A tyrosine in a loop just past the end of a helix was the landmark of this site on a 2OG-Fe(II) oxygenase from Bacteroidota. The binder was a nanobody, numbered here sequentially along its chain. All structures and binding outcomes below were computed, not measured.

Target: MTHLFEPLIDGILEKGYGVVDEFLTPDEVTYLRQRLHERHRAGEFREAGIGRAAEPNGQATVEKQIRGDEIVWLDLATATPEETAFLNRIQQFIDYLNQTCYLGLRDYELHYARYPVGTFYRRHLDRFRTDSKRRLSVITYLNDNWQPTDGGQLAVYVPQPGRGTADGTEQTVPIDPIGGRLVCFDSGLLEHEVLPATRDRLSITGWLRTA

Starting nanobody: QVQLVESGGGPVEAGGSLRLSCAASGRISDRYSFAWFRQAPGKEREFLSVLLWKSGRTSIADSVKGRFTMSRDPAKITVYLQMNGLKPEDTAVYYCAASPNIIFYPLRREDVYDDWGQGTQVTVSS

That tyrosine, target Tyr102, initially met all three binding loops (CDRs), while CDR2 and CDR3 also reached the target helix spanning Glu6 to Glu14. Every swap was made in the nanobody and judged against the baseline, the best design up to that point.

## Design 1: F104Y

Phe104 in CDR3 rested against target Ile12, Leu103 and Leu136. With tyrosine there, predicted binding was weaker. No reliable pose emerged, but the added hydroxyl may have been costly to bury among those greasy side chains.

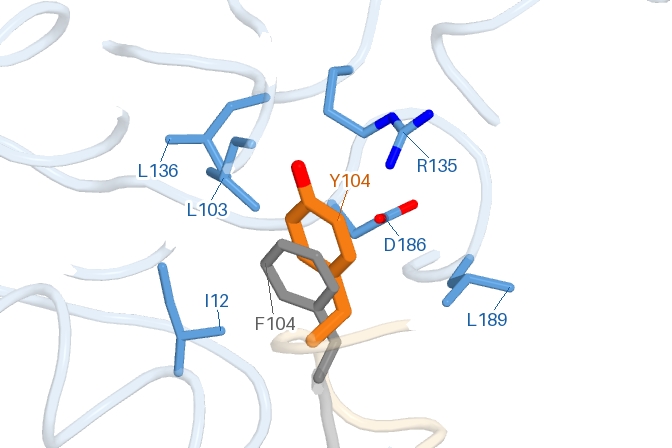
F104Y near target Ile12, Leu103 and Leu136, with the old side chain gray, the new one orange and target residues blue. Dashes in these pictures mark polar contacts in a single prediction; the text goes by what most predictions agree on, which may be fewer bonds.

## Design 2: D30I and Y105W

Asp30 in CDR1 hydrogen-bonded to target Tyr102. Tyr105 in CDR3 lay against target Lys15, Gly16, Val158 and Pro159, bonding to the proline's backbone. Predicted affinity hardly moved, and neither swap was kept. Both hydrogen bonds disappeared, but the packing survived and Trp105 also reached target Leu189 and Leu190, perhaps an even trade.

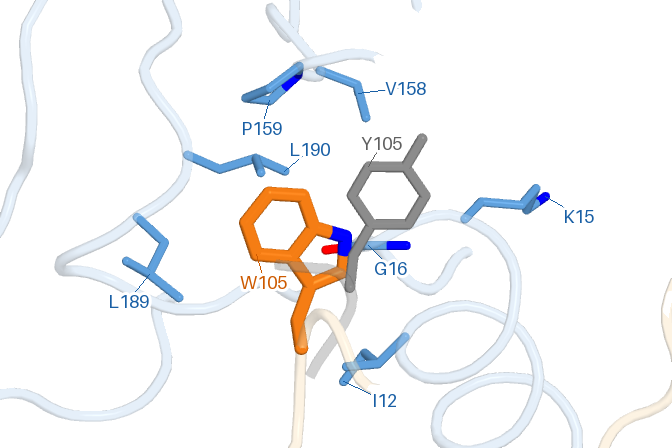
Y105W among target Lys15, Pro159, Leu189 and Leu190.

## Design 3: P106R and R109T

In CDR3, Pro106 leaned on target Leu189, and Arg109 grazed target Gly162. The pair was predicted to be harmless but was not adopted. Arg106 still met Leu189, probably through its hydrocarbon stem, while Thr109 had no lasting contact.

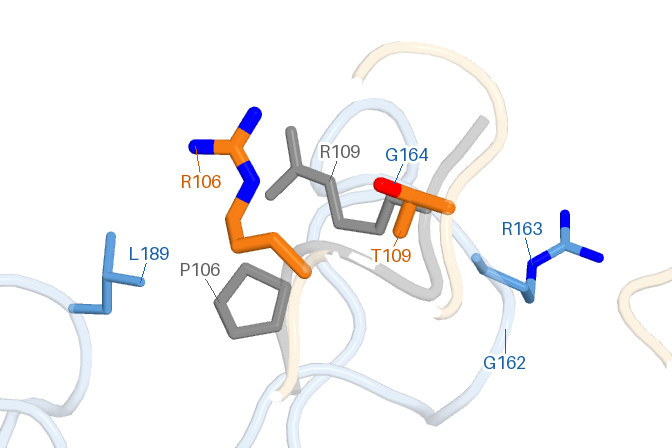
P106R and R109T with target Gly162, Arg163 and Leu189.

## Design 4: F104K and D111Y

Phe104 occupied the hydrophobic patch around target Ile12, whereas Asp111, also in CDR3, had no consistent partner. This design was a poorer predicted binder. It could not be placed reliably; burying lysine's charge was a plausible cause, though neither swap was tested alone.

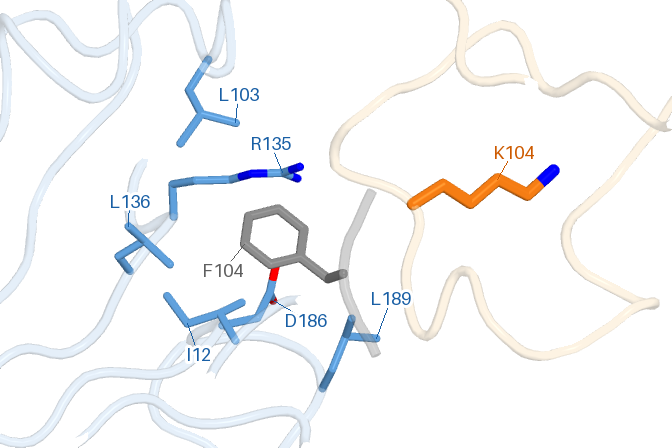
F104K laid onto the earlier pose, near target Ile12, Leu103 and Leu136.

## Design 5: N101D and P106L

Asn101 in CDR3 made no lasting target contact, and Pro106 touched target Leu189. Predicted affinity increased, and both swaps entered the baseline. Leu106 kept the same partner and Asp101 found none, so the contacts did not explain the gain or assign it to either swap.

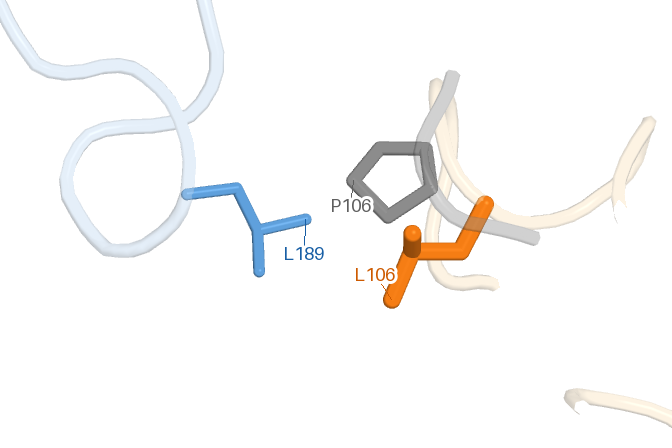
P106L beside target Leu189.

## Design 6: S59M and F104V

Ser59 in CDR2 touched target Leu13, while Phe104 now contacted target Ile12, Leu13, Cys101, Leu103 and Leu136. Together the swaps were predicted to weaken binding. Met59 added target Glu14, but Val104 only brushed target Arg135, suggesting that valine was too short to fill the patch.

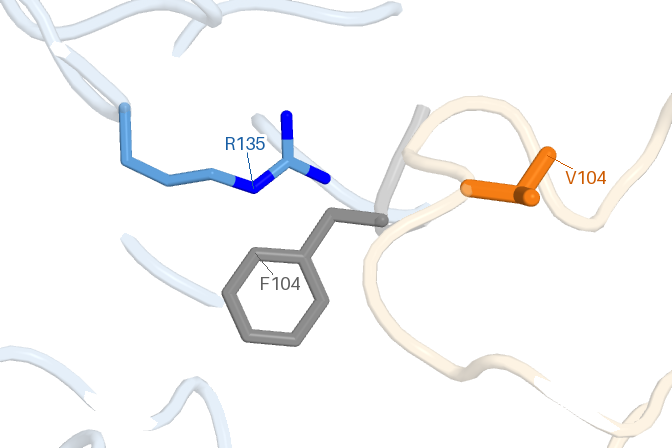
F104V near target Arg135, with the old binder laid onto the new pose.

## Design 7: Y105A

Tyr105 still lay across target Lys15, Gly16, Val158 and Pro159. Trimming it left predicted binding about the same, so the baseline kept tyrosine. Ala105 touched target Gly16 and Leu189; apparently the ring and its hydrogen bond offered little net benefit.

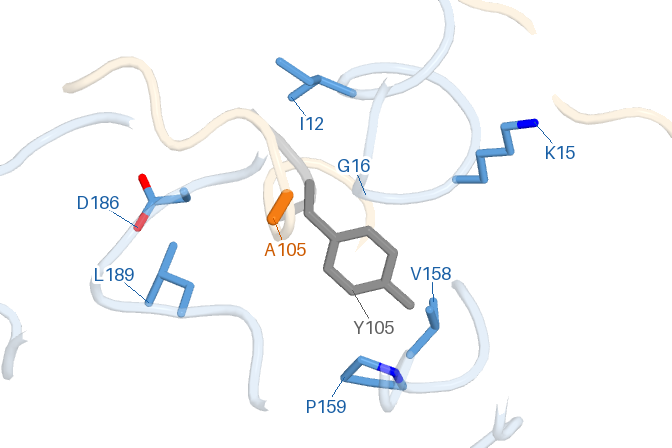
Y105A with target Lys15, Gly16, Pro159 and Leu189.

## Design 8: L52V and L107R

Leu52 in CDR2 sat on target Cys101, and Leu107 in CDR3 skimmed target Leu13. Predicted affinity decreased sharply. No dependable pose was found. Shortening one leucine, putting a charge beside a hydrophobic residue, or both could have been responsible.

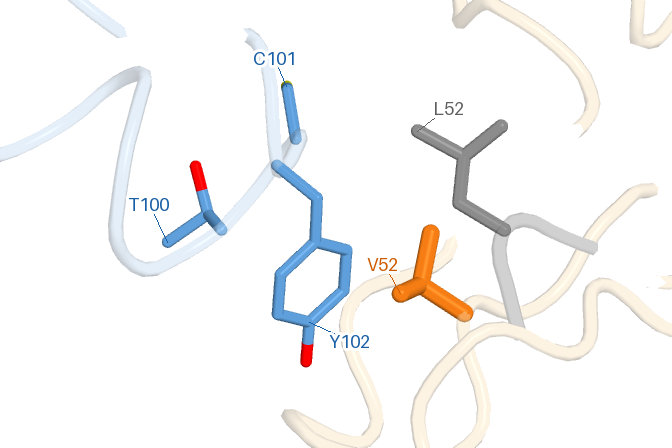
L52V beside target Thr100, Cys101 and Tyr102.

## Design 9: R57Y and F104L

Arg57 in CDR2 formed salt bridges with target Glu6 and Asp10 and lay along Ile9 and Leu13; Phe104 filled the hydrophobic patch. The combination was predicted to be harmful. The pose shifted, and Tyr57 hydrogen-bonded to Asp10 but could not replace the charge pairing, a possible reason for the loss. Leu104 retained the patch except for target Leu136.

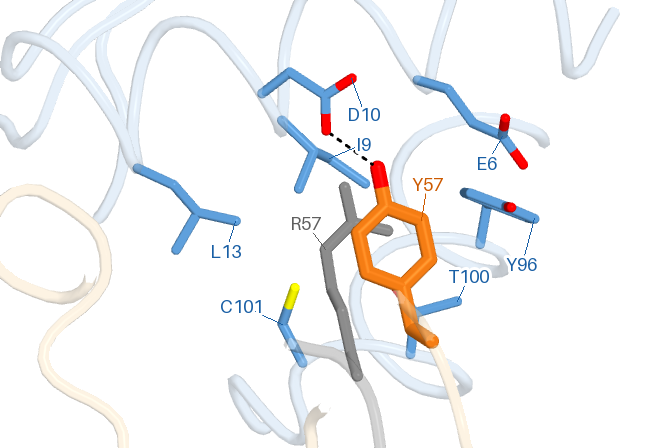
R57Y with target Glu6, Ile9, Asp10 and Thr100.

## Design 10: F104L and V112A

Phe104 touched target Ile12, Leu13, Cys101, Leu103 and Leu136, while Val112 in CDR3 had no regular target contact. The result was a better predicted binder and became the baseline. Leu104 held all those partners but Leu136, Ala112 had none, and binder Arg31 and Ile102 regained packing against target Tyr102 and Leu103, respectively. A smaller, flexible leucine may have let the loops settle, though V112A could have contributed.

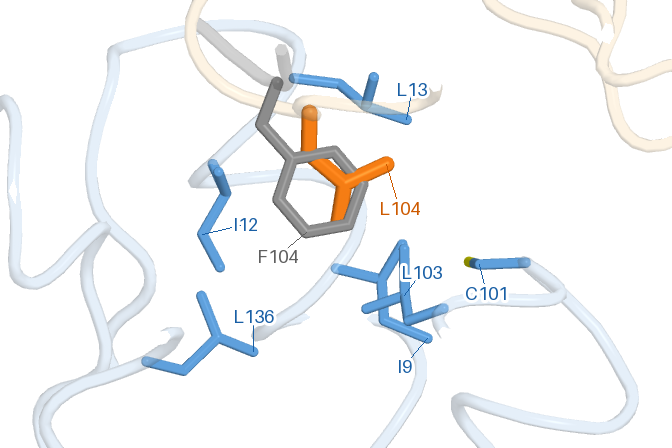
F104L among target Ile12, Leu13, Cys101, Leu103 and Leu136.

## Design 11: R57F and L104F

Arg57 paired with target Glu6 and Asp10, and Leu104 sat in the hydrophobic patch. Predicted binding was far weaker with phenylalanine at both positions. There was no trustworthy pose to inspect. Phenylalanine cannot form salt bridges, but the extra bulk at 104 may also have mattered.

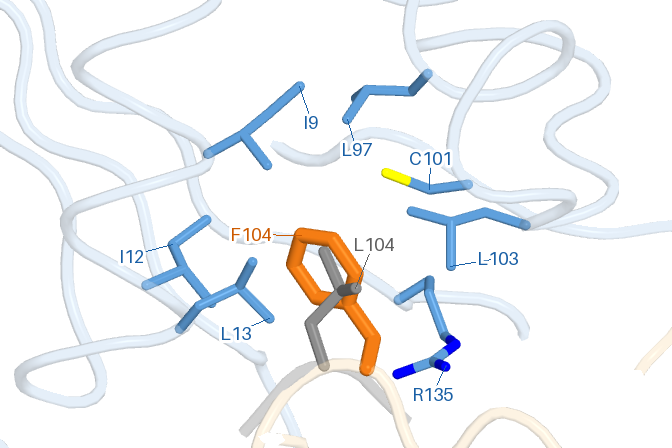
L104F near target Ile12, Leu13, Cys101 and Leu103.

## Design 12: R31K and L106I

Arg31 in CDR1 hydrogen-bonded to the backbone of target Tyr102 and Leu103; Leu106 rested on target Leu189. These swaps made a much poorer predicted binder. Ile106 kept its partner, but Lys31 had no stable contact. That hinted that arginine's branched array of hydrogen-bond donors mattered more than its charge, although the swap was not isolated.

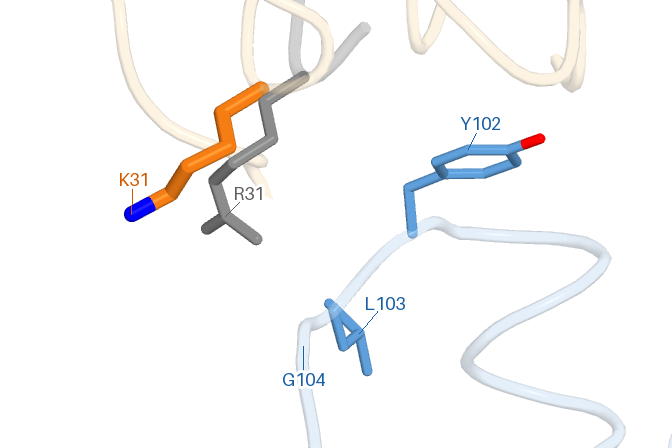
R31K beside target Tyr102, Leu103 and Gly104.

## Design 13: L104I and L107F

Both leucines now touched target Leu13, with Leu104 also meeting Ile12, Cys101 and Leu103. Predicted affinity decreased greatly. Without a credible pose the reason remained uncertain, but isoleucine's earlier branch or phenylalanine's bulk may have fitted badly.

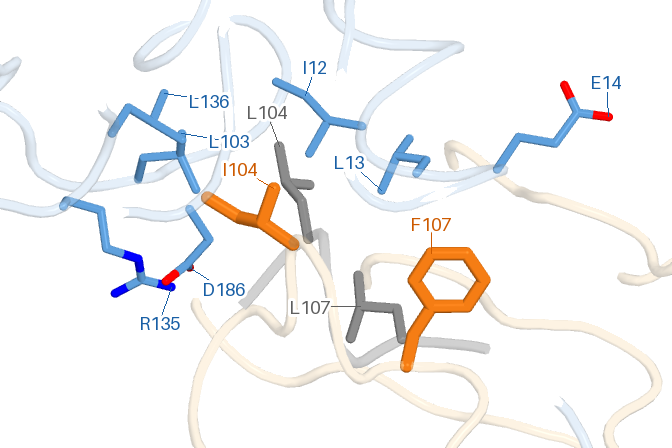
L104I and L107F with target Ile12, Leu13 and Leu103.

## Design 14: Y105A

In this baseline, Tyr105 lay against target Gly16, Asp186, Leu189 and Leu190. Alanine was predicted to strengthen binding and was carried forward. It only grazed target Ile12 and Leu189, so new contacts did not explain the gain. The swap had made no difference in design 7; perhaps the ring, no longer bonded to target Pro159, had since become an awkward fit.

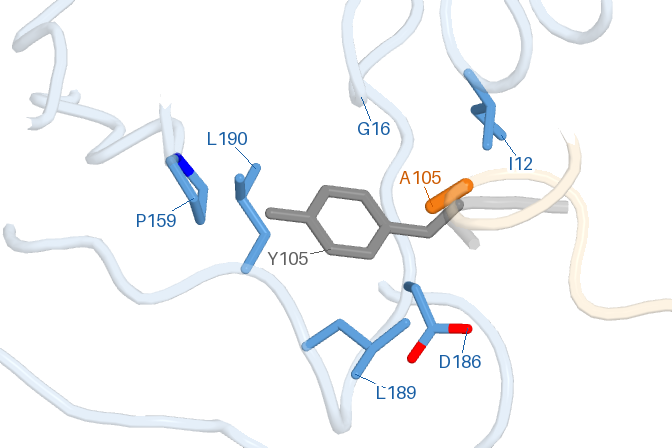
Y105A with target Gly16, Asp186, Leu189 and Leu190.

## Design 15: R108L

Arg108 in CDR3 hydrogen-bonded to the backbone of target Leu13 and lay against Glu14. Replacing it was predicted to be very harmful. Leu108 touched target Glu14 and Lys15 and made a backbone hydrogen bond to Gly162, while binder Glu44 gained a salt bridge to target Arg163. These apparently could not make up for the lost bond at the helix end.

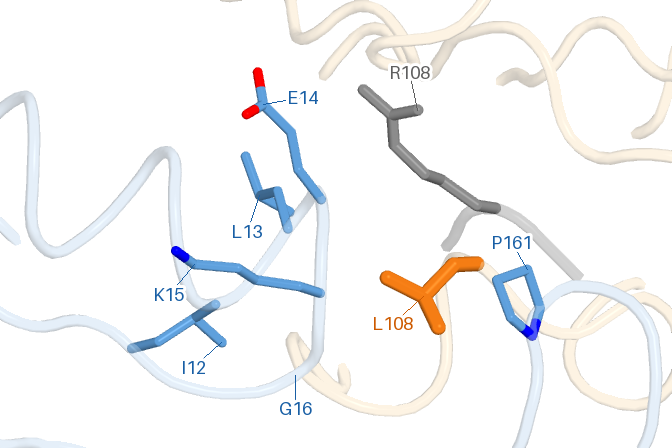
R108L beside target Leu13, Glu14 and Lys15.

## Design 16: L104F

Leu104 nestled among target Ile12, Leu13, Cys101 and Leu103. Restoring phenylalanine alone made predicted binding much weaker. Yet Phe104 added target Leu136, and binder Asp101 gained a salt bridge to target Arg135. Binder Leu107 lost its hold on target Leu13, so the ring may have crowded its neighbors.

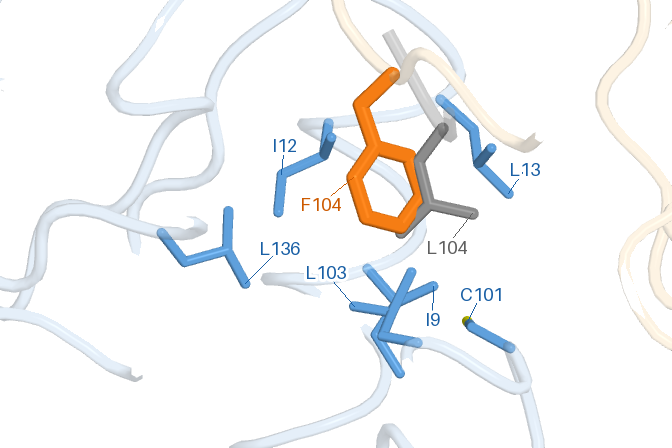
L104F among target Ile12, Leu13, Leu103 and Leu136.

## The overall best

Design 14, carrying N101D, F104L, Y105A, P106L and V112A, was a far better predicted binder than the start, with a confidently modelled interface.

Final nanobody: QVQLVESGGGPVEAGGSLRLSCAASGRISDRYSFAWFRQAPGKEREFLSVLLWKSGRTSIADSVKGRFTMSRDPAKITVYLQMNGLKPEDTAVYYCAASPDIILALLRREDAYDDWGQGTQVTVSS

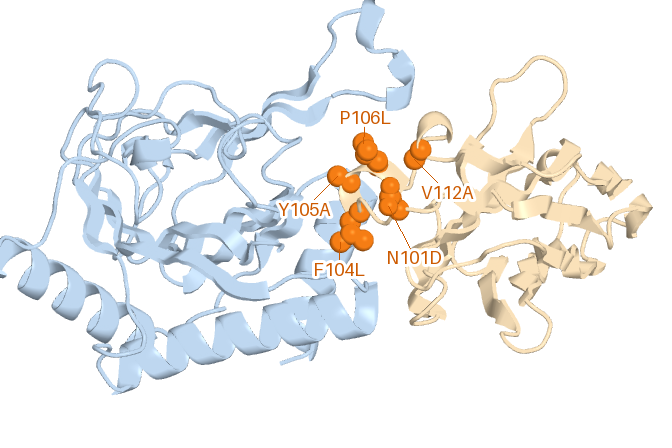
The final complex, with the target pale blue, the binder pale orange and side chains that differ from the start as orange spheres.

The predictions favored a hydrophobic center of the right shape: leucine at binder position 104 against target Ile12, Leu13, Cys101 and Leu103, with a small alanine beside it at 105. Binder leucines 52, 106 and 107 covered target Cys101, Leu189 and Leu13, respectively, though they were only varied in paired swaps.

Around that center, the predictions favored keeping the binder's arginines: Arg108 for the backbone of target Leu13 and, on the less direct evidence of paired swaps, Arg31 for the backbone of target Tyr102 and Arg57 for target Glu6 and Asp10. They argued against trading these polar anchors for more packing, against aromatic rings at 104 and, more tentatively, against a charged or beta-branched side chain there.